Client: My target is a secreted protein from Actinomycetes, or possibly one domain of it.

Target sequence: MALQDLPVMLGGFKLMITEAPSVKLKELEDGSMTPVVDRVSGEEQYVVTLFAKPLPVDGRRAGKGEEIRVNLPGDPGEGFEEGMYVELVNAVVNTYEIPDRNNPRVIASAGLWFKAAGLKPAARPSVVPNAA

The starting design is a 74-residue minibinder: SSKYYDSFREALEEVLEEAKSEEERRKIEEAGRELLRSLRSFVRALASGKLPNPEEIFEEELEDFREYLRELRQ

Where does it sit?

Consultant: Its second and third helices and the loop between them face target strands carrying Met16, Thr18, Phe51, Lys53 and Glu67, along with target loops spanning Arg61 to Gly65 and Glu82 to Gly83. Every structure and binding outcome here is a computed prediction, not a measurement.

Client: The first step changes the binder's serine 41 to alanine, glutamate 61 to leucine and tyrosine 68 to arginine. What happens?

Consultant: Together they are predicted to destabilize the complex greatly. Originally, Ser41 in helix 2 hydrogen-bonds to target Thr18 and Glu67, while in helix 3 Glu61 forms a salt bridge with target Lys53 and Tyr68 rests against target Lys64. The variant cannot be placed reliably, and no single change can be blamed. The starting design stays.

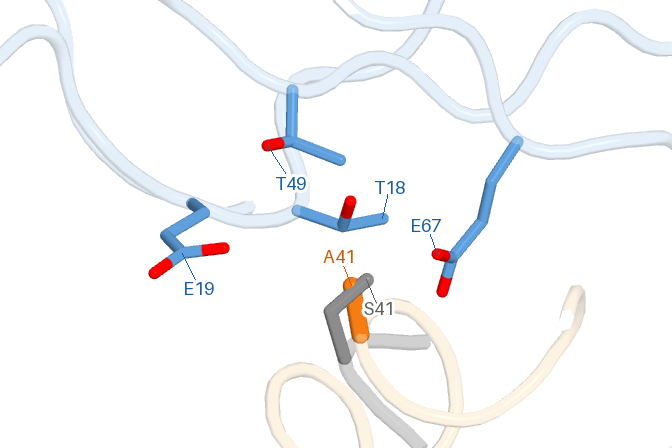
Serine 41 (gray) to alanine (orange), overlaid on the earlier pose, with target Thr18, Glu19, Thr49 and Glu67 in blue. The close-ups each come from a single predicted structure, whose polar contacts are dashed; the text goes by what most predictions agree on, which may be fewer bonds.

Client: What about glutamate 61 to isoleucine alone?

Consultant: That is predicted to destabilize the complex, so it is dropped. Isoleucine's contacts are uncertain, but a hydrocarbon side chain cannot reproduce glutamate's salt bridge to target Lys53 or its hydrogen bond to the target's Gly65 backbone.

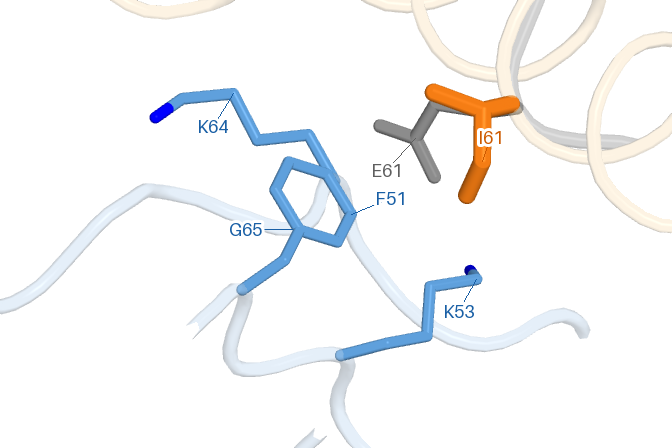
Glutamate 61 to isoleucine, with target Phe51, Lys53, Lys64 and Gly65.

Client: And glutamate 34 to arginine, phenylalanine 42 to leucine and glutamate 67 to arginine?

Consultant: This combination is predicted to stabilize the complex and becomes the best design so far. In helix 2, the smaller Leu42 still meets target Thr18 and Phe51 but gives up Met16, and position 34 has no steady contact either way. Arg67 puts a like charge near target Arg61, which is normally unfavorable. Elsewhere, binder Ser38 gains hydrogen bonding to the target's Glu67 backbone. This step alone cannot divide the credit.

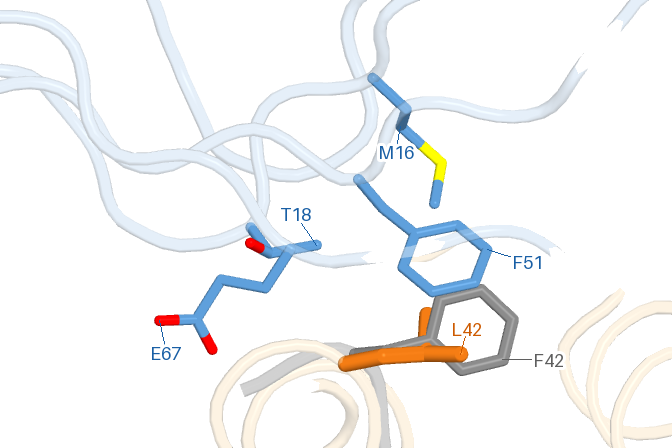
Phenylalanine 42 to leucine, with target Met16, Thr18, Phe51 and Glu67.

Client: From there, how does serine 41 to tyrosine fare?

Consultant: It is predicted to destabilize the complex severely and is discarded. Serine's small side chain hydrogen-bonds to target Thr18 and Glu67 and lies against Glu19. An aromatic ring probably lacks room there, though the variant has no dependable pose to confirm it.

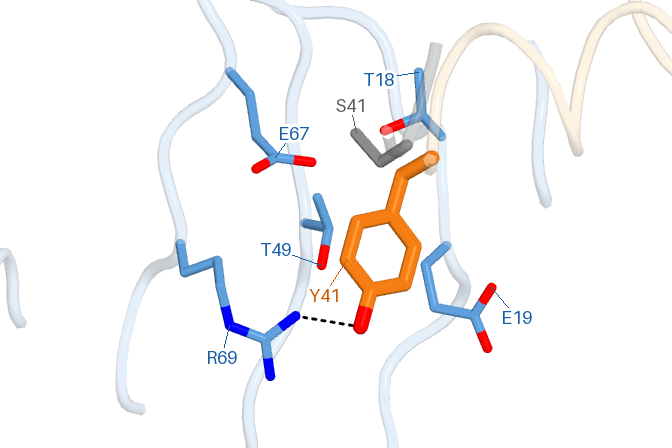
Serine 41 to tyrosine, with target Thr18, Glu19 and Glu67.

Client: What does leucine 39 to methionine do?

Consultant: It is predicted to stabilize the complex, and it carries forward. This helix 2 side chain shifts from target Phe51 to target Lys64, which also gains a salt bridge with binder Glu61 and contact with binder Phe65. Flexible methionine may fit well along the hydrocarbon part of lysine.

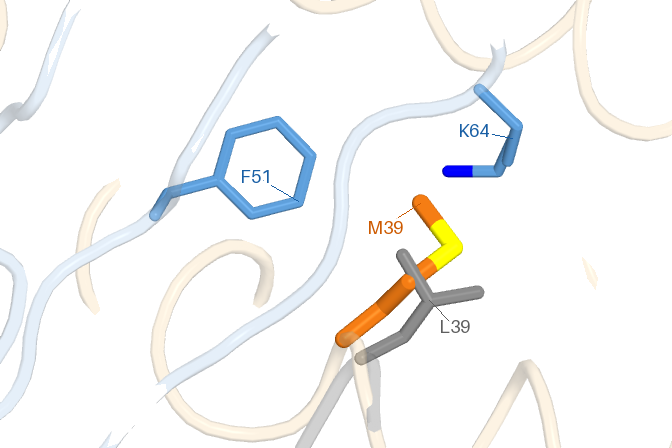
Leucine 39 to methionine, with target Phe51 and Lys64.

Client: How about phenylalanine 65 to tyrosine, in helix 3?

Consultant: The added hydroxyl is predicted to destabilize the complex sharply, so phenylalanine stays. Where phenylalanine leans on target Lys64, tyrosine only grazes it, and binder Glu60 loses a salt bridge to target Lys53. The polar tip may be hard to accommodate.

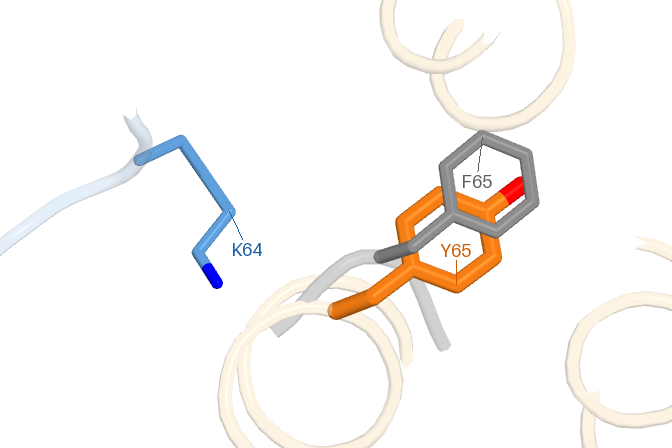
Phenylalanine 65 to tyrosine, with target Lys64.

Client: And lysine 50 to glutamine, in the binder's loop?

Consultant: A large destabilization is predicted, and lysine remains. It lies against target Glu82, whereas the variant finds no convincing placement. That contact alone does not explain so large an effect.

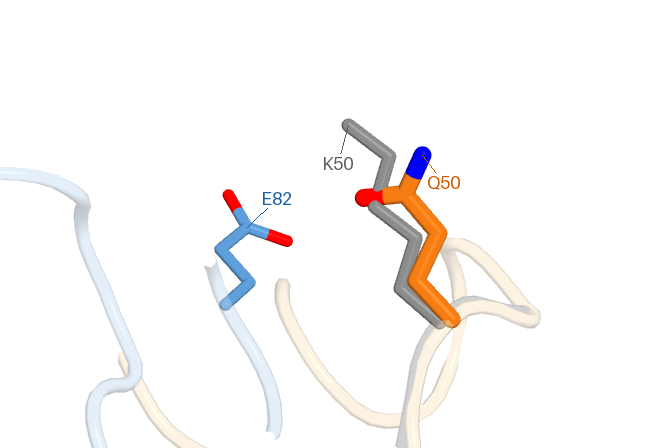
Lysine 50 to glutamine, overlaid on the earlier pose, with target Glu82.

Client: Next come serine 41 to threonine, leucine 42 to threonine and leucine 51 to lysine. What is the result?

Consultant: These are predicted to destabilize the complex greatly and are not kept. The new pose is uncertain. Plausibly, Thr41 crowds serine's hydrogen-bonding site, Thr42 covers target Phe51 less well, or Lys51 brings charge where leucine touches target Met16, but their effects cannot be separated.

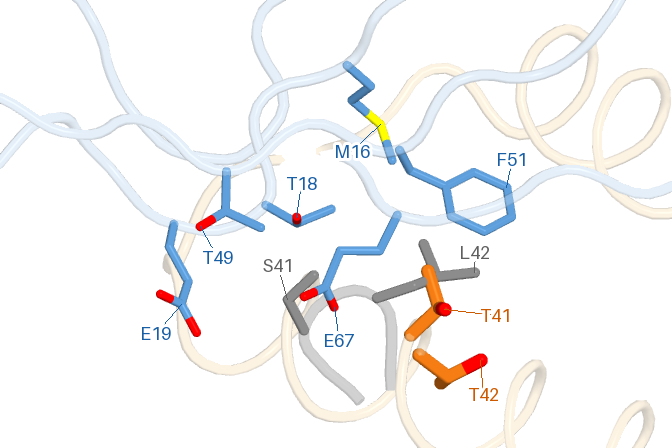
Serine 41 to threonine and leucine 42 to threonine, overlaid on the earlier pose, with target Met16, Thr18, Phe51 and Glu67.

Client: What of leucine 42 to arginine, alanine 45 to leucine and arginine 67 to lysine?

Consultant: This set too is predicted to destabilize the complex heavily, and it is dropped. Beforehand, Leu42 and Ala45 touch target Thr18, and Arg67 touches target Arg61; afterward, no reliable arrangement emerges. Burying arginine's charge near target Phe51 is one possible cause.

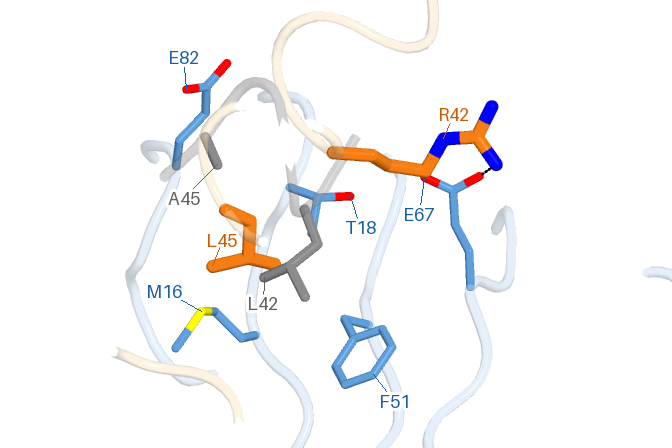
Leucine 42 to arginine and alanine 45 to leucine, with target Met16, Thr18, Phe51 and Glu82.

Client: And methionine 39 to valine?

Consultant: Valine is predicted to destabilize the complex, so methionine stays. Short and branched, valine loses the contact with target Lys64 and merely brushes Phe51. Binder Glu61 also loses its bridge to that lysine, so reach seems to matter here.

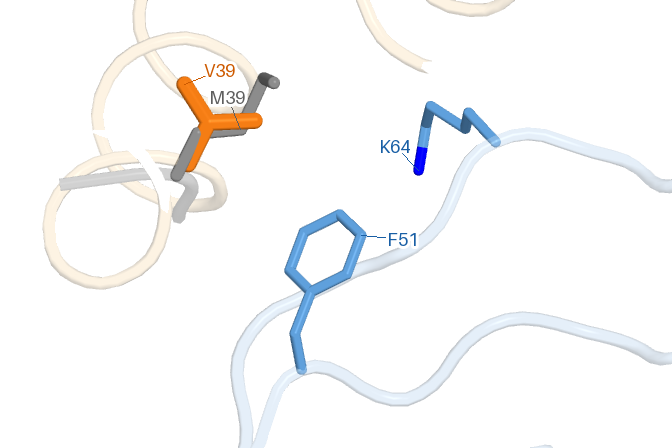
Methionine 39 to valine, with target Phe51 and Lys64.

Client: What happens with arginine 34 to glutamate?

Consultant: This reversal is predicted to destabilize the complex, and arginine is retained. Neither residue contacts the target steadily in this comparison, although binder Phe65 loses touch with target Lys64. The effect may be indirect or electrostatic.

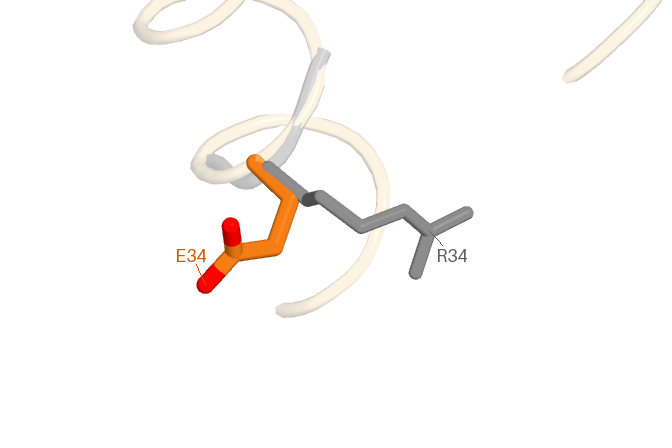
Arginine 34 to glutamate, with no target residue close enough to draw.

Client: And alanine 45 to leucine by itself?

Consultant: Alone, it is predicted to stabilize the complex, giving the best design so far. From helix 2, leucine keeps alanine's contact with target Thr18 and extends to Glu82, probably filling spare room. Binder Lys50 regains a salt bridge with that glutamate, though the binder's loop loses contacts with target Met16 and Gly83. The earlier set containing this leucine therefore probably suffers from its other changes or their combination.

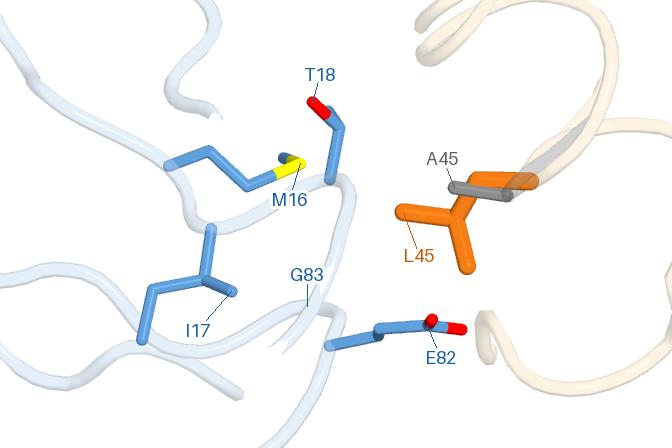
Alanine 45 to leucine, with target Met16, Thr18, Glu82 and Gly83.

Client: How does glutamate 61 to methionine compare?

Consultant: It is predicted to destabilize the complex strongly and is set aside. Methionine touches target Phe51 and Lys53 as glutamate does, but forms no salt bridge with the lysine. That points to the charge as the important feature.

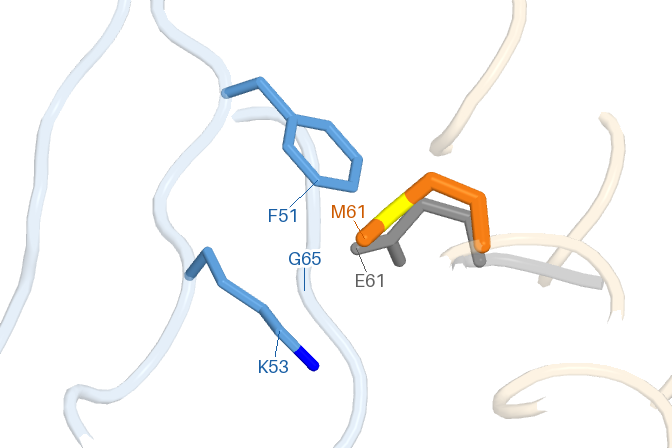
Glutamate 61 to methionine, with target Phe51, Lys53 and Gly65.

Client: What about aspartate 64 to glutamate, in helix 3?

Consultant: Predicted stability is essentially unchanged, so aspartate stays. The longer acid keeps the salt bridge to target Arg61 and the contact with Lys64, loses the bridge to Lys53 and reaches Gly63. These shifts may offset one another.

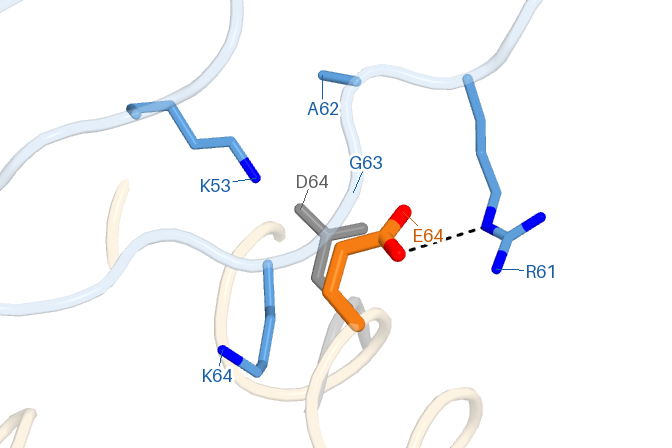
Aspartate 64 to glutamate, with target Lys53, Arg61, Gly63 and Lys64.

Client: And glutamate 60 to aspartate, in the same helix?

Consultant: Shortening this acid is predicted to destabilize the complex greatly, so glutamate remains. Glu60 only skims target Lys53 and Arg61, and aspartate has no steady contact. Farther away, binder Ser41 loses its hydrogen bond to target Thr18, and binder Ser38 its backbone pairing with target Glu67. A wider shift of the interface may be responsible.

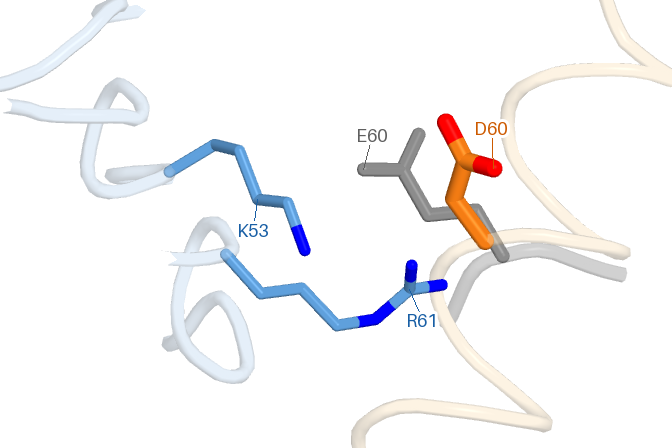
Glutamate 60 to aspartate, with target Lys53 and Arg61.

Client: What follows from arginine 34 to histidine, serine 38 to lysine and arginine 44 to asparagine?

Consultant: These helix 2 changes are predicted to destabilize the complex severely, and none is kept. In the best design so far, Arg34 now pairs with target Glu66, Arg44 pairs with target Glu19, and Ser38 bonds backbone to backbone with target Glu67. The variant's pose is unresolved; lost positive charges and added bulk at 38 could both contribute.

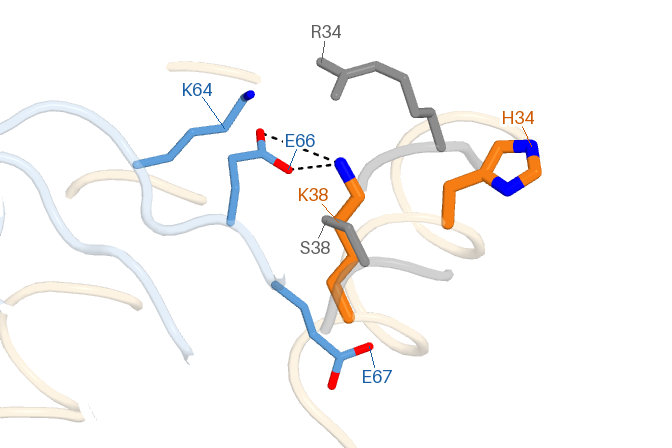
Serine 38 to lysine and arginine 34 to histidine, with target Lys64, Glu66 and Glu67.

Client: How about lysine 50 to alanine?

Consultant: The complex is predicted to be about as stable as before, and lysine stays. The salt bridge to target Glu82 disappears, while binder Glu63 gains one with target Arg61. The lysine's bridge thus looks dispensable, which leaves the glutamine result unexplained.

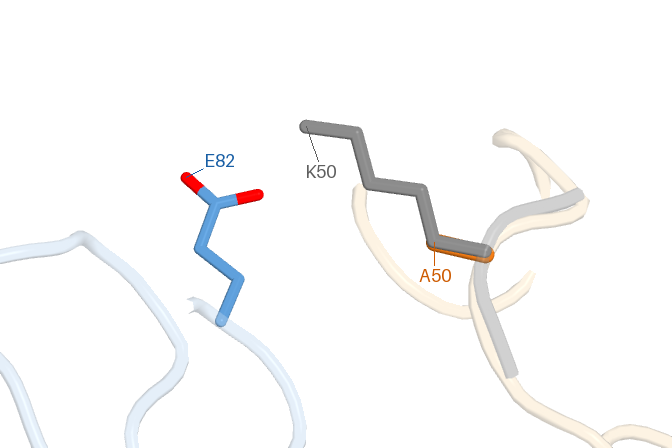
Lysine 50 to alanine, with target Glu82.

Client: And leucine 35 to lysine, in helix 2?

Consultant: That change is predicted to destabilize the complex and is dropped. Leucine nestles against target Lys64 and Glu66, whereas lysine hydrogen-bonds to the target's Gly65 backbone. The new bond apparently does not repay the lost packing.

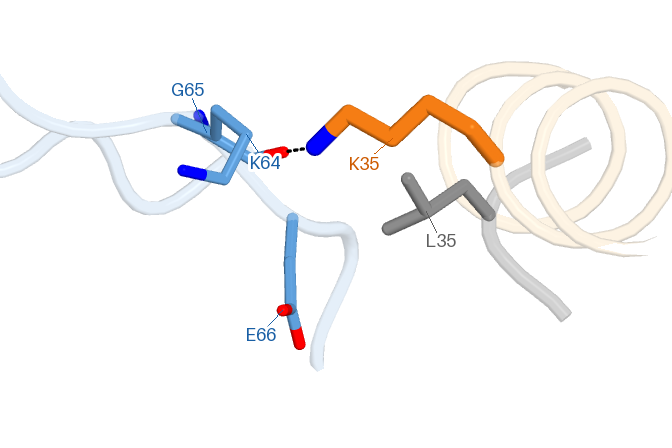
Leucine 35 to lysine, with target Lys64, Gly65 and Glu66.

Client: What does glutamate 61 to tryptophan do?

Consultant: Tryptophan is predicted to destabilize the complex greatly, so glutamate stays. The ring preserves contact with target Phe51 and Lys53, but the salt bridge is gone. Bulk appears to be no substitute for charge.

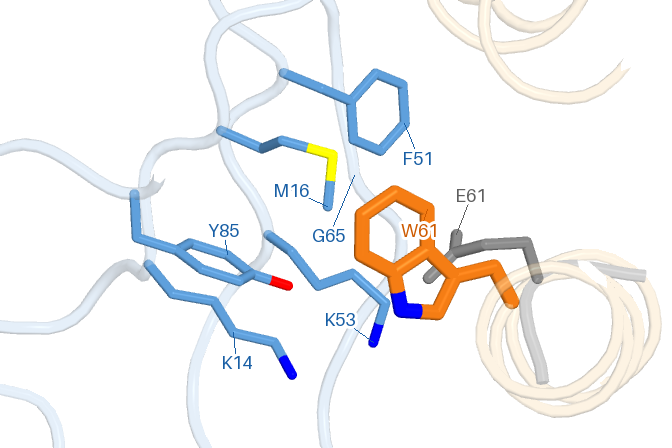
Glutamate 61 to tryptophan, with target Met16, Phe51, Lys53 and Gly65.

Client: Which design is best overall?

Consultant: The one combining glutamate 34 to arginine, leucine 39 to methionine, phenylalanine 42 to leucine, alanine 45 to leucine and glutamate 67 to arginine. Its complex is predicted to be far more stable than the starting one, with a confidently modelled interface.

Final sequence: SSKYYDSFREALEEVLEEAKSEEERRKIEEAGRRLLRSMRSLVRLLASGKLPNPEEIFEEELEDFRRYLRELRQ

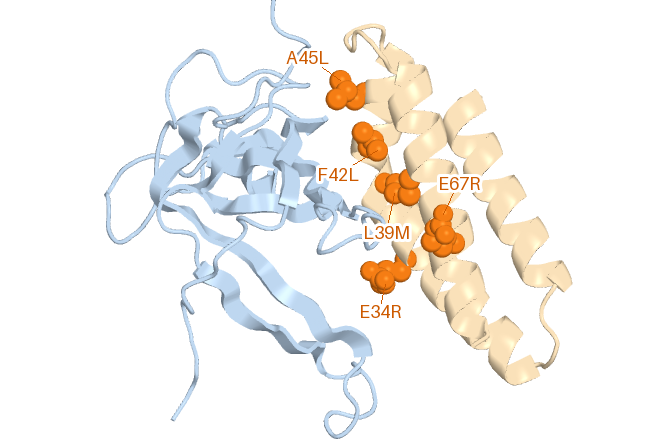
The final complex, with the target pale blue, the binder pale orange and side chains that differ from the start as orange spheres.

Client: So what does this target want from a binder?

Consultant: Along helix 2, the predictions favor a small hydrogen-bonding serine at 41 against target Thr18 and Glu67, with Ser38 pairing to that glutamate's backbone. Nonpolar side chains surround them: Leu42 on target Thr18 and Phe51, Leu45 on target Thr18 and Glu82, and Leu35 on target Lys64 and Glu66. Methionine is preferred at 39 and phenylalanine at 65, although neither keeps a steady target contact in the final model.

They also favor matched charges, most clearly binder Glu61 against target Lys53. Either acid serves at 64 opposite target Arg61, while binder Arg34 and Arg44 meet target Glu66 and Glu19. In the binder, they argue against nonpolar replacements at 61, tyrosine at 41 or 65, lysine at 35, valine at 39, glutamate at 34, glutamine at 50 and aspartate at 60. Polar residues at 42 also look unfavorable, though that evidence comes only from combined changes.